The surface this binder covered lay on an ethanolamine utilization protein from Synergistota. It comprised a largely hydrophobic face of the target's N-terminal helix, a neighboring strand, and loops carrying charged residues. The binder was a helical minibinder of 67 residues.

Target sequence: MDQAKLVDMVTEELMRRLGMRGGAPAGKPLLVAGEPGCCEAPPGVDVEYASRGAEPEWRDYSGVVVPCLSENQLVLASLGLKYGLESSVMVGALLAGVPVYVLKEGVSWRLAACCDTPLARHYAACEERLRSFGAKYVEAGELSGTLRGAAAANPSPLPASGGTADARGRKVLTERDLKDICQDAGSVLVDPRAVITPLGQDWLRLKKIAVRREGA

Starting binder: MERLREMIRMFRRAMPDDPDFQELMDEFEREVDEFERQGLENDEDAFHDLVMNMYRRIMRFIRRRRQ

This is the structural model for those sequences.
């Protein structure tokens, strides 16, 4: 990417964000190990592009996407080495327990290999070593489905299936209390003897929110 | 280099009343001046790093304001 194009793409992206693109973020963004504009964001998921020279604050990100992985960066990452953008971000994320998604379409040696050679087998072994470190190889079209699966350990057919809301510490849970606590939750964790009012029970039934009692 | 300075001027206009943001833009201008003083404008890797570092710092600023 030439210098002028890089500046123009960064300017456009930042001006869009500074111009207030709407309300609260849908969630933590994906960190893209690649050039600005190299990766289309999945629907409903924000992306941020990584830079060299600074360790990311990993708790700010839902995962890392690697759209293109050169032979050099594959080998470096498979050895746990941080040299260059992709390997630095991949190794850092793997150490931090942040998911790493490598797009299959961008794995360079597979695009170039035409026959089974010892070198091709070496690169395949590097890929497997990265997988053993926790990296996942996904197709670009499957990325949004993979992210939904990772975020919802037990996916529900209902739109309101989310995490578990914590309502412990309350002896009585009214409809209003539950509406405030269970926004977008698929279940609610309550004290063993907590009383849920009839209106609260009706509301939970209407929203199909499961009740889980501590210790059960 | 003039393209970078124009970028910074555009950012200043986007948040003209935020003194912390204006201070960040002042830092960027000093970094651009130092980069030019060192004669690095034709070093493609150094230029790329300069721009992406600014990107990262603005994105971090935006995230902190939303909390």
């Amino acid at each position: 990417m030439d210098q002028a194009k890089l500046v123009d793409m960064v300017t456009e992206e930042l001006m869009r964000r500074l111009g207030m693109r709407g309300g609260a973020p849908a969630g933590k963004p994906l960190l893209v190990a690649g050039e600005p504009g190299c990766c289309e964001a999945p629907p409903g998921v924000d992306v941020e592009y990584a830079s060299r020279g600074a360790e990311p604050e990993w708790r700010d990100y839902s995962g890392v996407v690697v759209p293109c992985l050169s032979e050099n960066q594959l080998v470096l990452a498979s050895l746990g080495l941080k040299y260059g953008l992709e390997s630095s971000v991949m190794v850092g994320a793997l150490l931090a327990g942040v998911p790493v998604y490598v797009l299959k379409e961008g794995v360079s040696w597979r695009l170039a290999a035409c026959c089974d050679t010892p070198l091709a087998r070496h690169y395949a072994a590097c890929e497997e070593r990265l997988r053993s470190f926790g990296a996942k190889y996904v197709e670009a079209g499957e990325l949004s489905g993979t992210l939904r699966g990772a975020a919802a350990a037990n996916p529900s057919p209902l739109p309101a299936s989310g995490g578990t809301a914590d309502a412990r510490g309350r002896k009585v849970l009214t409809e209003r209390d539950l509406k405030d606590i269970c926004q977008d939750a698929g279940s609610v964790l309550v004290d063993p003897r907590a009383v849920i009012t009839p209106l609260g029970q009706d509301w939970l039934r209407l929203k199909k929110i499961a009740v889980r009692r501590e210790g059960a | 280099m003039e393209r970078l300075r124009e970028m910074i001027r555009m950012f200043r206009r986007a948040m003209p009343d935020d003194p912390d943001f204006q201070e960040l833009m002042d830092e960027f201008e000093r970094e651009v001046d130092e980069f030019e003083r060192q004669g690095l404008e034709n070093d493609e890797d150094a230029f790329h790093d300069l721009v992406m570092n600014m990107y990262r710092r603005i994105m971090r600023f935006i995230r902190r304001r939303r909390q």

Every structure and binding change here was computed, and none was measured. Each design was built on the best one so far, called the parent, and compared with it.

## Design 1

We began with M7V+F11E+A14N, in the binder's first helix. M7 had rested against target V7 and T11, F11 against T11, L14, M15 and L18, and A14 against M15 and L18. The combination was predicted to weaken binding greatly, and no reliable complex emerged. Placing charged and polar groups against a greasy surface was a plausible cause.

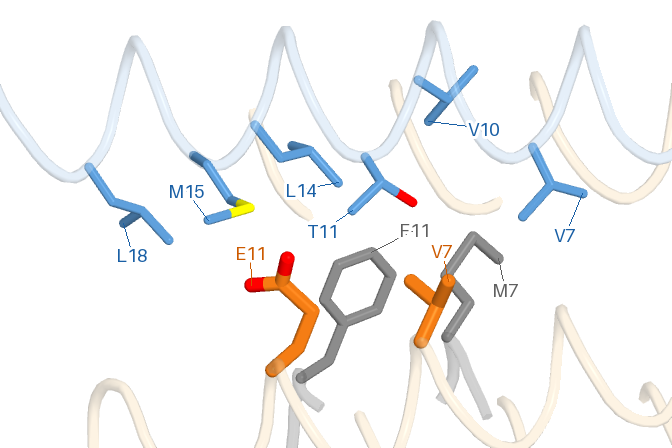
F11E and M7V beside target V7, T11, L14, M15 and L18, with old side chains gray, new ones orange and target residues blue. The close-ups each come from a single predicted structure, whose polar contacts are dashed; a bond that most other predictions lack is treated as absent in the text.

## Design 2

Next came M10F+R56Q+R63M. Binder M10 had touched target T11 and M15. In the third helix, R56 had hydrogen-bonded to target S51, while R63 had formed salt bridges with E48 and D60. This variant was a far weaker predicted binder than the parent, with no dependable placement. Removing positive charge near the target's acids may have contributed.

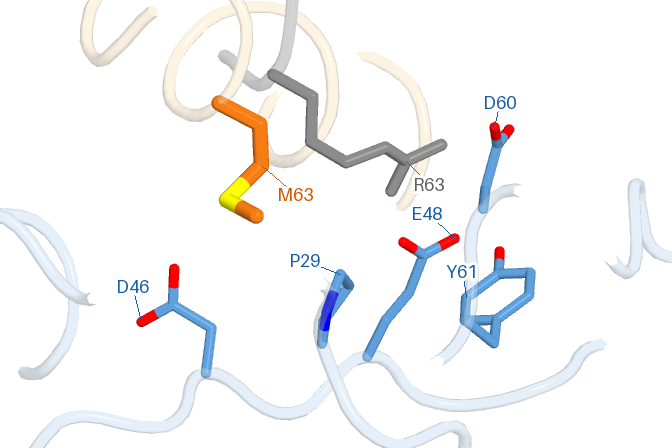
R63M near target D46, E48, D60 and Y61.

## Design 3

In E41D+D45L+Y55E, the binder's loop residue E41 had made a backbone hydrogen bond to target Q3, and D45 had grazed R52. Y55 had lain against target V10, L14, E48 and Y49, hydrogen-bonding to the Y49 backbone. Per the model, the substitutions probably lowered affinity sharply. The bound arrangement was uncertain, but a glutamate seemed ill suited to a partly hydrophobic site flanked by acids.

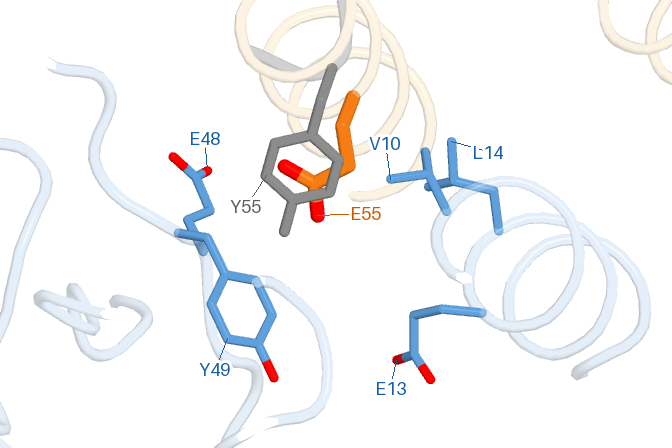
Y55E among target V10, E13, L14, E48 and Y49.

## Design 4

We then looked at E41F+D45N+R63P, at binder positions that had faced target Q3, R52 and the E48/D60 pair, respectively. The predicted call was reduced binding. F41 kept the backbone bond and N45 still brushed R52, but P63 made no lasting contact, and the first helix lost some packing. Proline likely hurt by removing the salt bridges and straining the helix.

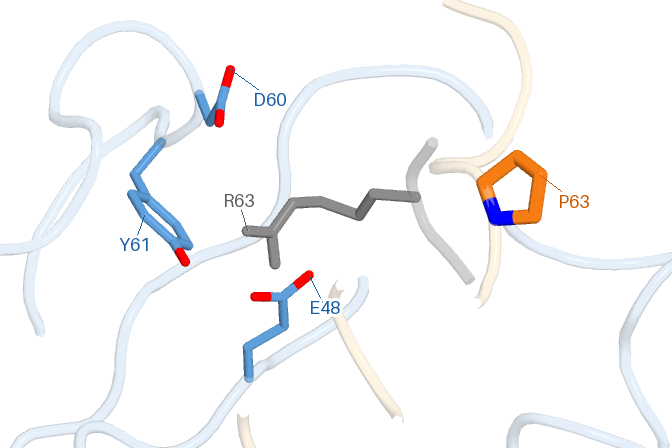
R63P near target E48, D60 and Y61.

## Design 5

M15R changed a binder loop residue that had leaned on target L18. Our calculations indicated that it favored complex formation, and it became the parent. Arginine kept that packing and added a hydrogen bond to the L18 backbone, although binder R56 lost its bond to target S51. Its long stem and polar tip apparently suited the end of the target helix.

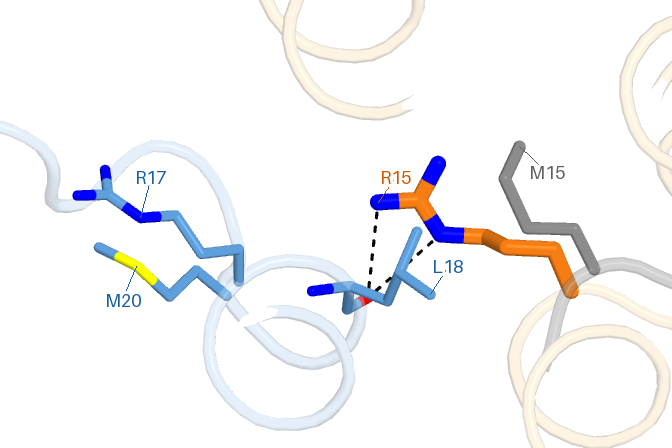
M15R beside target R17, L18 and M20.

## Design 6

M10L+F11L+E44S altered binder M10 and F11, which had covered the target helix from T11 to L18, and E44, which had skimmed Q3. Introducing them left predicted affinity about the same. L10 made only glancing contact, L11 retained just target L14, and S44 stayed marginal. New salt bridges from binder R60 and R64 to target E57 may have compensated. The parent stayed.

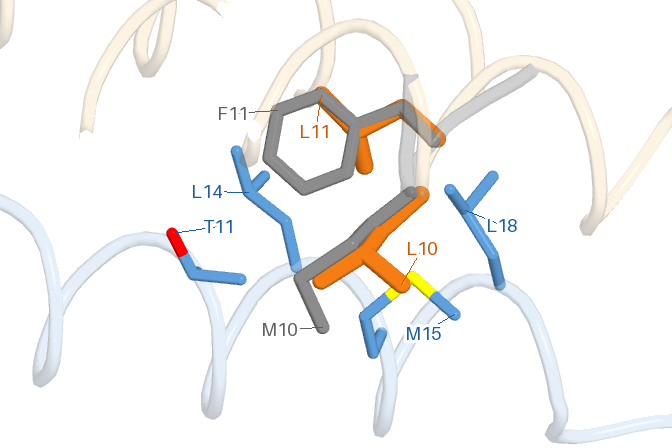
F11L and M10L against target T11, L14, M15 and L18.

## Design 7

For R3Y+A14P+M52V, binder R3 had paired with target D8, A14 had touched M15 and L18, and M52 had met P36 and S51. The set weakened predicted binding markedly. Y3 lost the salt bridge, P14 kept its neighbors, and V52 met target Y49 and S51. Binder R15 also lost its hydrogen bond. The missing charge pair and a proline in the helix were both suspects.

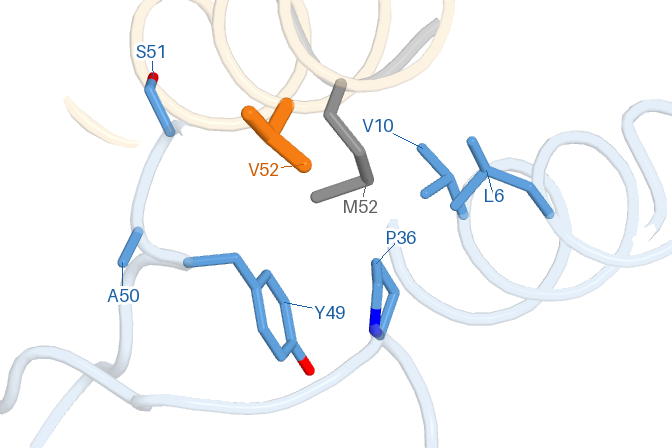
M52V near target P36, Y49, A50 and S51.

## Design 8

M10R+M52V+Y55R replaced binder M10, beside target T11 and M15; M52, beside P36 and S51; and Y55, against V10, L14 and Y49. Set against the parent, this variant was a stronger predicted binder, and all three substitutions were carried forward.

R10 kept its packing and gained a salt bridge to target E12, while V52 touched P36 and Y49. R55 preserved the hydrophobic contacts, paired with target E13 and hydrogen-bonded to the V47 backbone, despite sitting near the positive R17. Reaching acids without giving up packing plausibly helped, though no substitution was isolated.

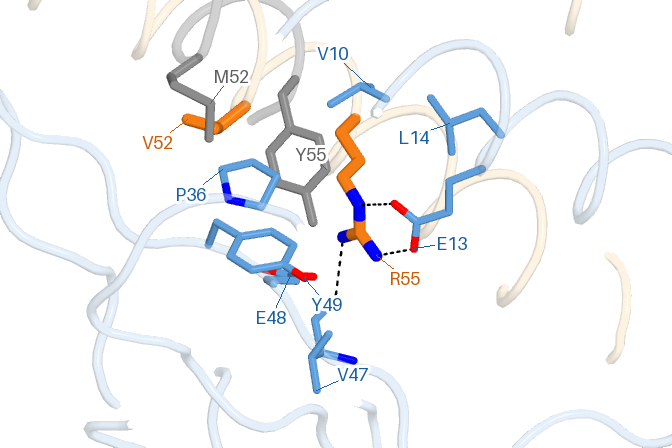
Y55R and M52V among target V10, E13, L14, P36, V47 and Y49.

## Design 9

H48N+R55Q+R63L fell within the binder's third helix. H48 had rested on target R52, R55 had paired with E13, and R63 now bridged to D46 and E48. The model suggested a steep drop in affinity and could not place the binder reliably. Losing the arginines' charge pairs together was a likely factor.

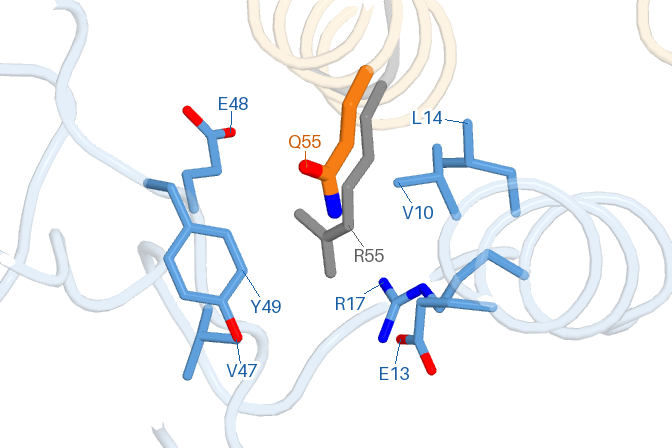
R55Q near target V10, E13, L14, R17 and Y49.

## Design 10

Here we looked at F11L alone, where the binder's ring had spanned target T11, L14, M15 and L18. The prediction was essentially no change in binding, so the parent stayed. Leucine held only target L14, suggesting that a smaller hydrophobic side chain sufficed.

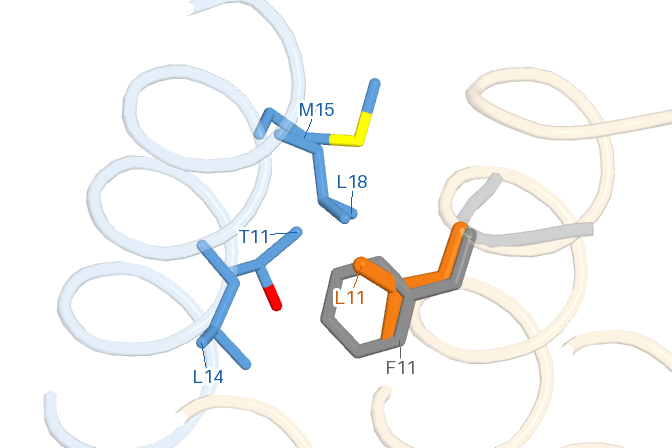
F11L facing target T11, L14, M15 and L18.

## Design 11

In A14P+N53I+R63T, binder A14 had touched target M15 and L18, N53 had hydrogen-bonded to S51, and R63 had paired with D46 and E48. Our calculations indicated that these substitutions strongly disfavored complex formation. P14 kept its packing, but I53 and T63 scarcely reached the target. As in the earlier A14P design, binder R15 lost its hydrogen bond. The combined loss of polar contacts probably mattered.

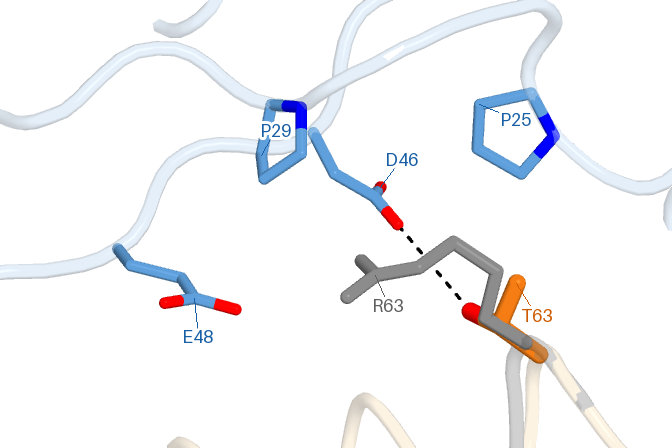
R63T near target P25, P29, D46 and E48.

## Design 12

R60N replaced a binder arginine that had formed salt bridges with target E48 and D60 and a hydrogen bond with Y61. Introducing it lowered predicted affinity greatly. The short, neutral asparagine only brushed E48. With no other substitution involved, this argued that the acidic patch needed reach and positive charge.

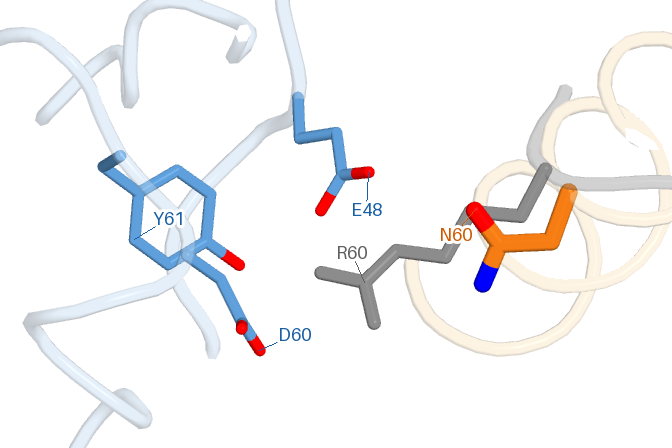
R60N facing target E48, D60 and Y61.

## Design 13

R15D+H48E+R55F changed the binder residues that had engaged target L18, R52 and E13, respectively. Together they were predicted to weaken binding severely, leaving no trustworthy complex. Aspartate could not donate arginine's hydrogen bond, and phenylalanine could not pair with E13, so either might have contributed.

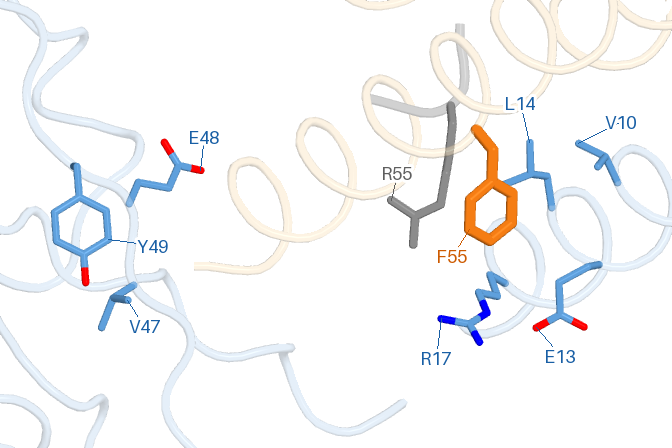
R55F among target V10, E13, L14, R17 and Y49.

## Design 14

R65A sat near the binder's C-terminus, where the arginine had made no persistent target contact. The variant was predicted to bind about as well as the parent, which was retained. Alanine also stayed clear of the target, which presumably explained the indifference.

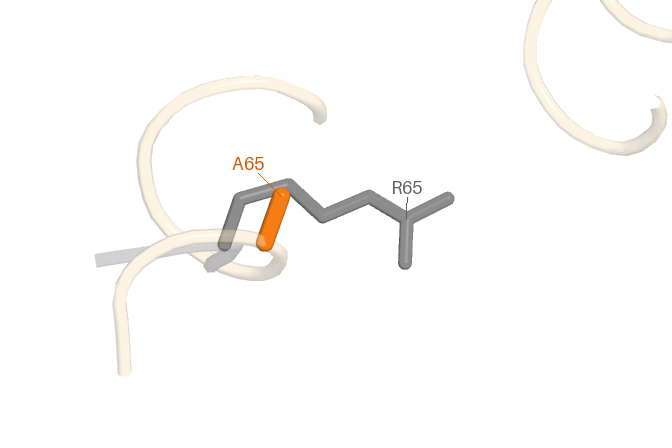
R65A, with no target residue close enough to be drawn.

## Design 15

In F11L+E44D+R55H, binder F11 had covered target T11, L14, M15 and L18, E44 had grazed Q3 and R52, and R55 had paired with E13 near R17. Per the model, the combination probably boosted affinity, and it became the parent.

L11 again held only target L14, and D44 hydrogen-bonded to Q3. H55 nestled against V10, L14 and Y49 and hydrogen-bonded to E13, without arginine's like-charge encounter with R17. Since F11L alone had been neutral, the gain more likely involved the other two substitutions.

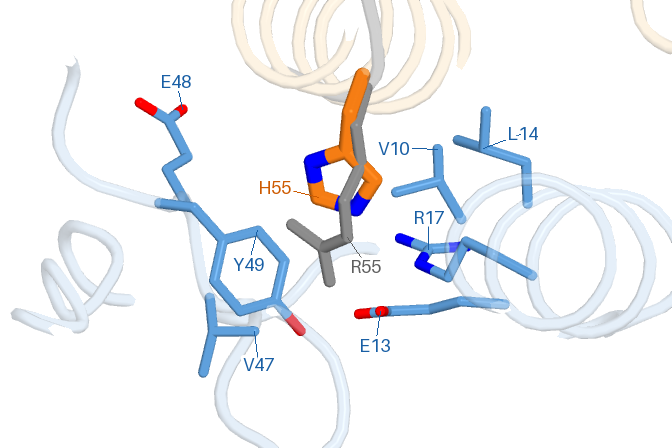
R55H among target V10, E13, L14, R17 and Y49.

## What the target wanted

That last design was the best overall. It carried M10R+F11L+M15R+E44D+M52V+Y55H, had a confidently modelled interface, and was predicted to bind far better than the start.

Final binder: MERLREMIRRLRRARPDDPDFQELMDEFEREVDEFERQGLENDDDAFHDLVVNMHRRIMRFIRRRRQ

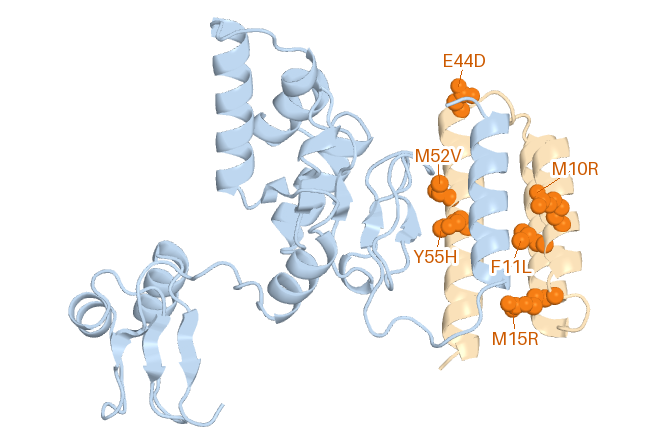
The final complex, with the target pale blue, the binder pale orange and side chains differing from the start as orange spheres.

The predictions favored hydrophobic cover along target V7, V10, L14 and L18, supplied by binder positions including 7, 11, 47, 51, 58 and 62. At 11, either leucine or phenylalanine served. Binder position 55 did best with a side chain that both packed and bonded to target E13, as histidine and arginine did.

Around that core, the predictions favored arginines: binder R15 at the target's L18 backbone, R3 and R10 at D8 and E12, and R56, R60 and R63 at the patch formed by D46, E48 and D60. Single substitutions supported R15 and R60 most directly. Binder D44 added a hydrogen bond to target Q3, while position 65 tolerated alanine.

The clearest thing to avoid was a short, neutral residue at binder position 60. Replacing R63, putting acids at 11, 15 or 55, and placing proline in the contacting helices also accompanied weaker predicted binding, though always alongside other substitutions.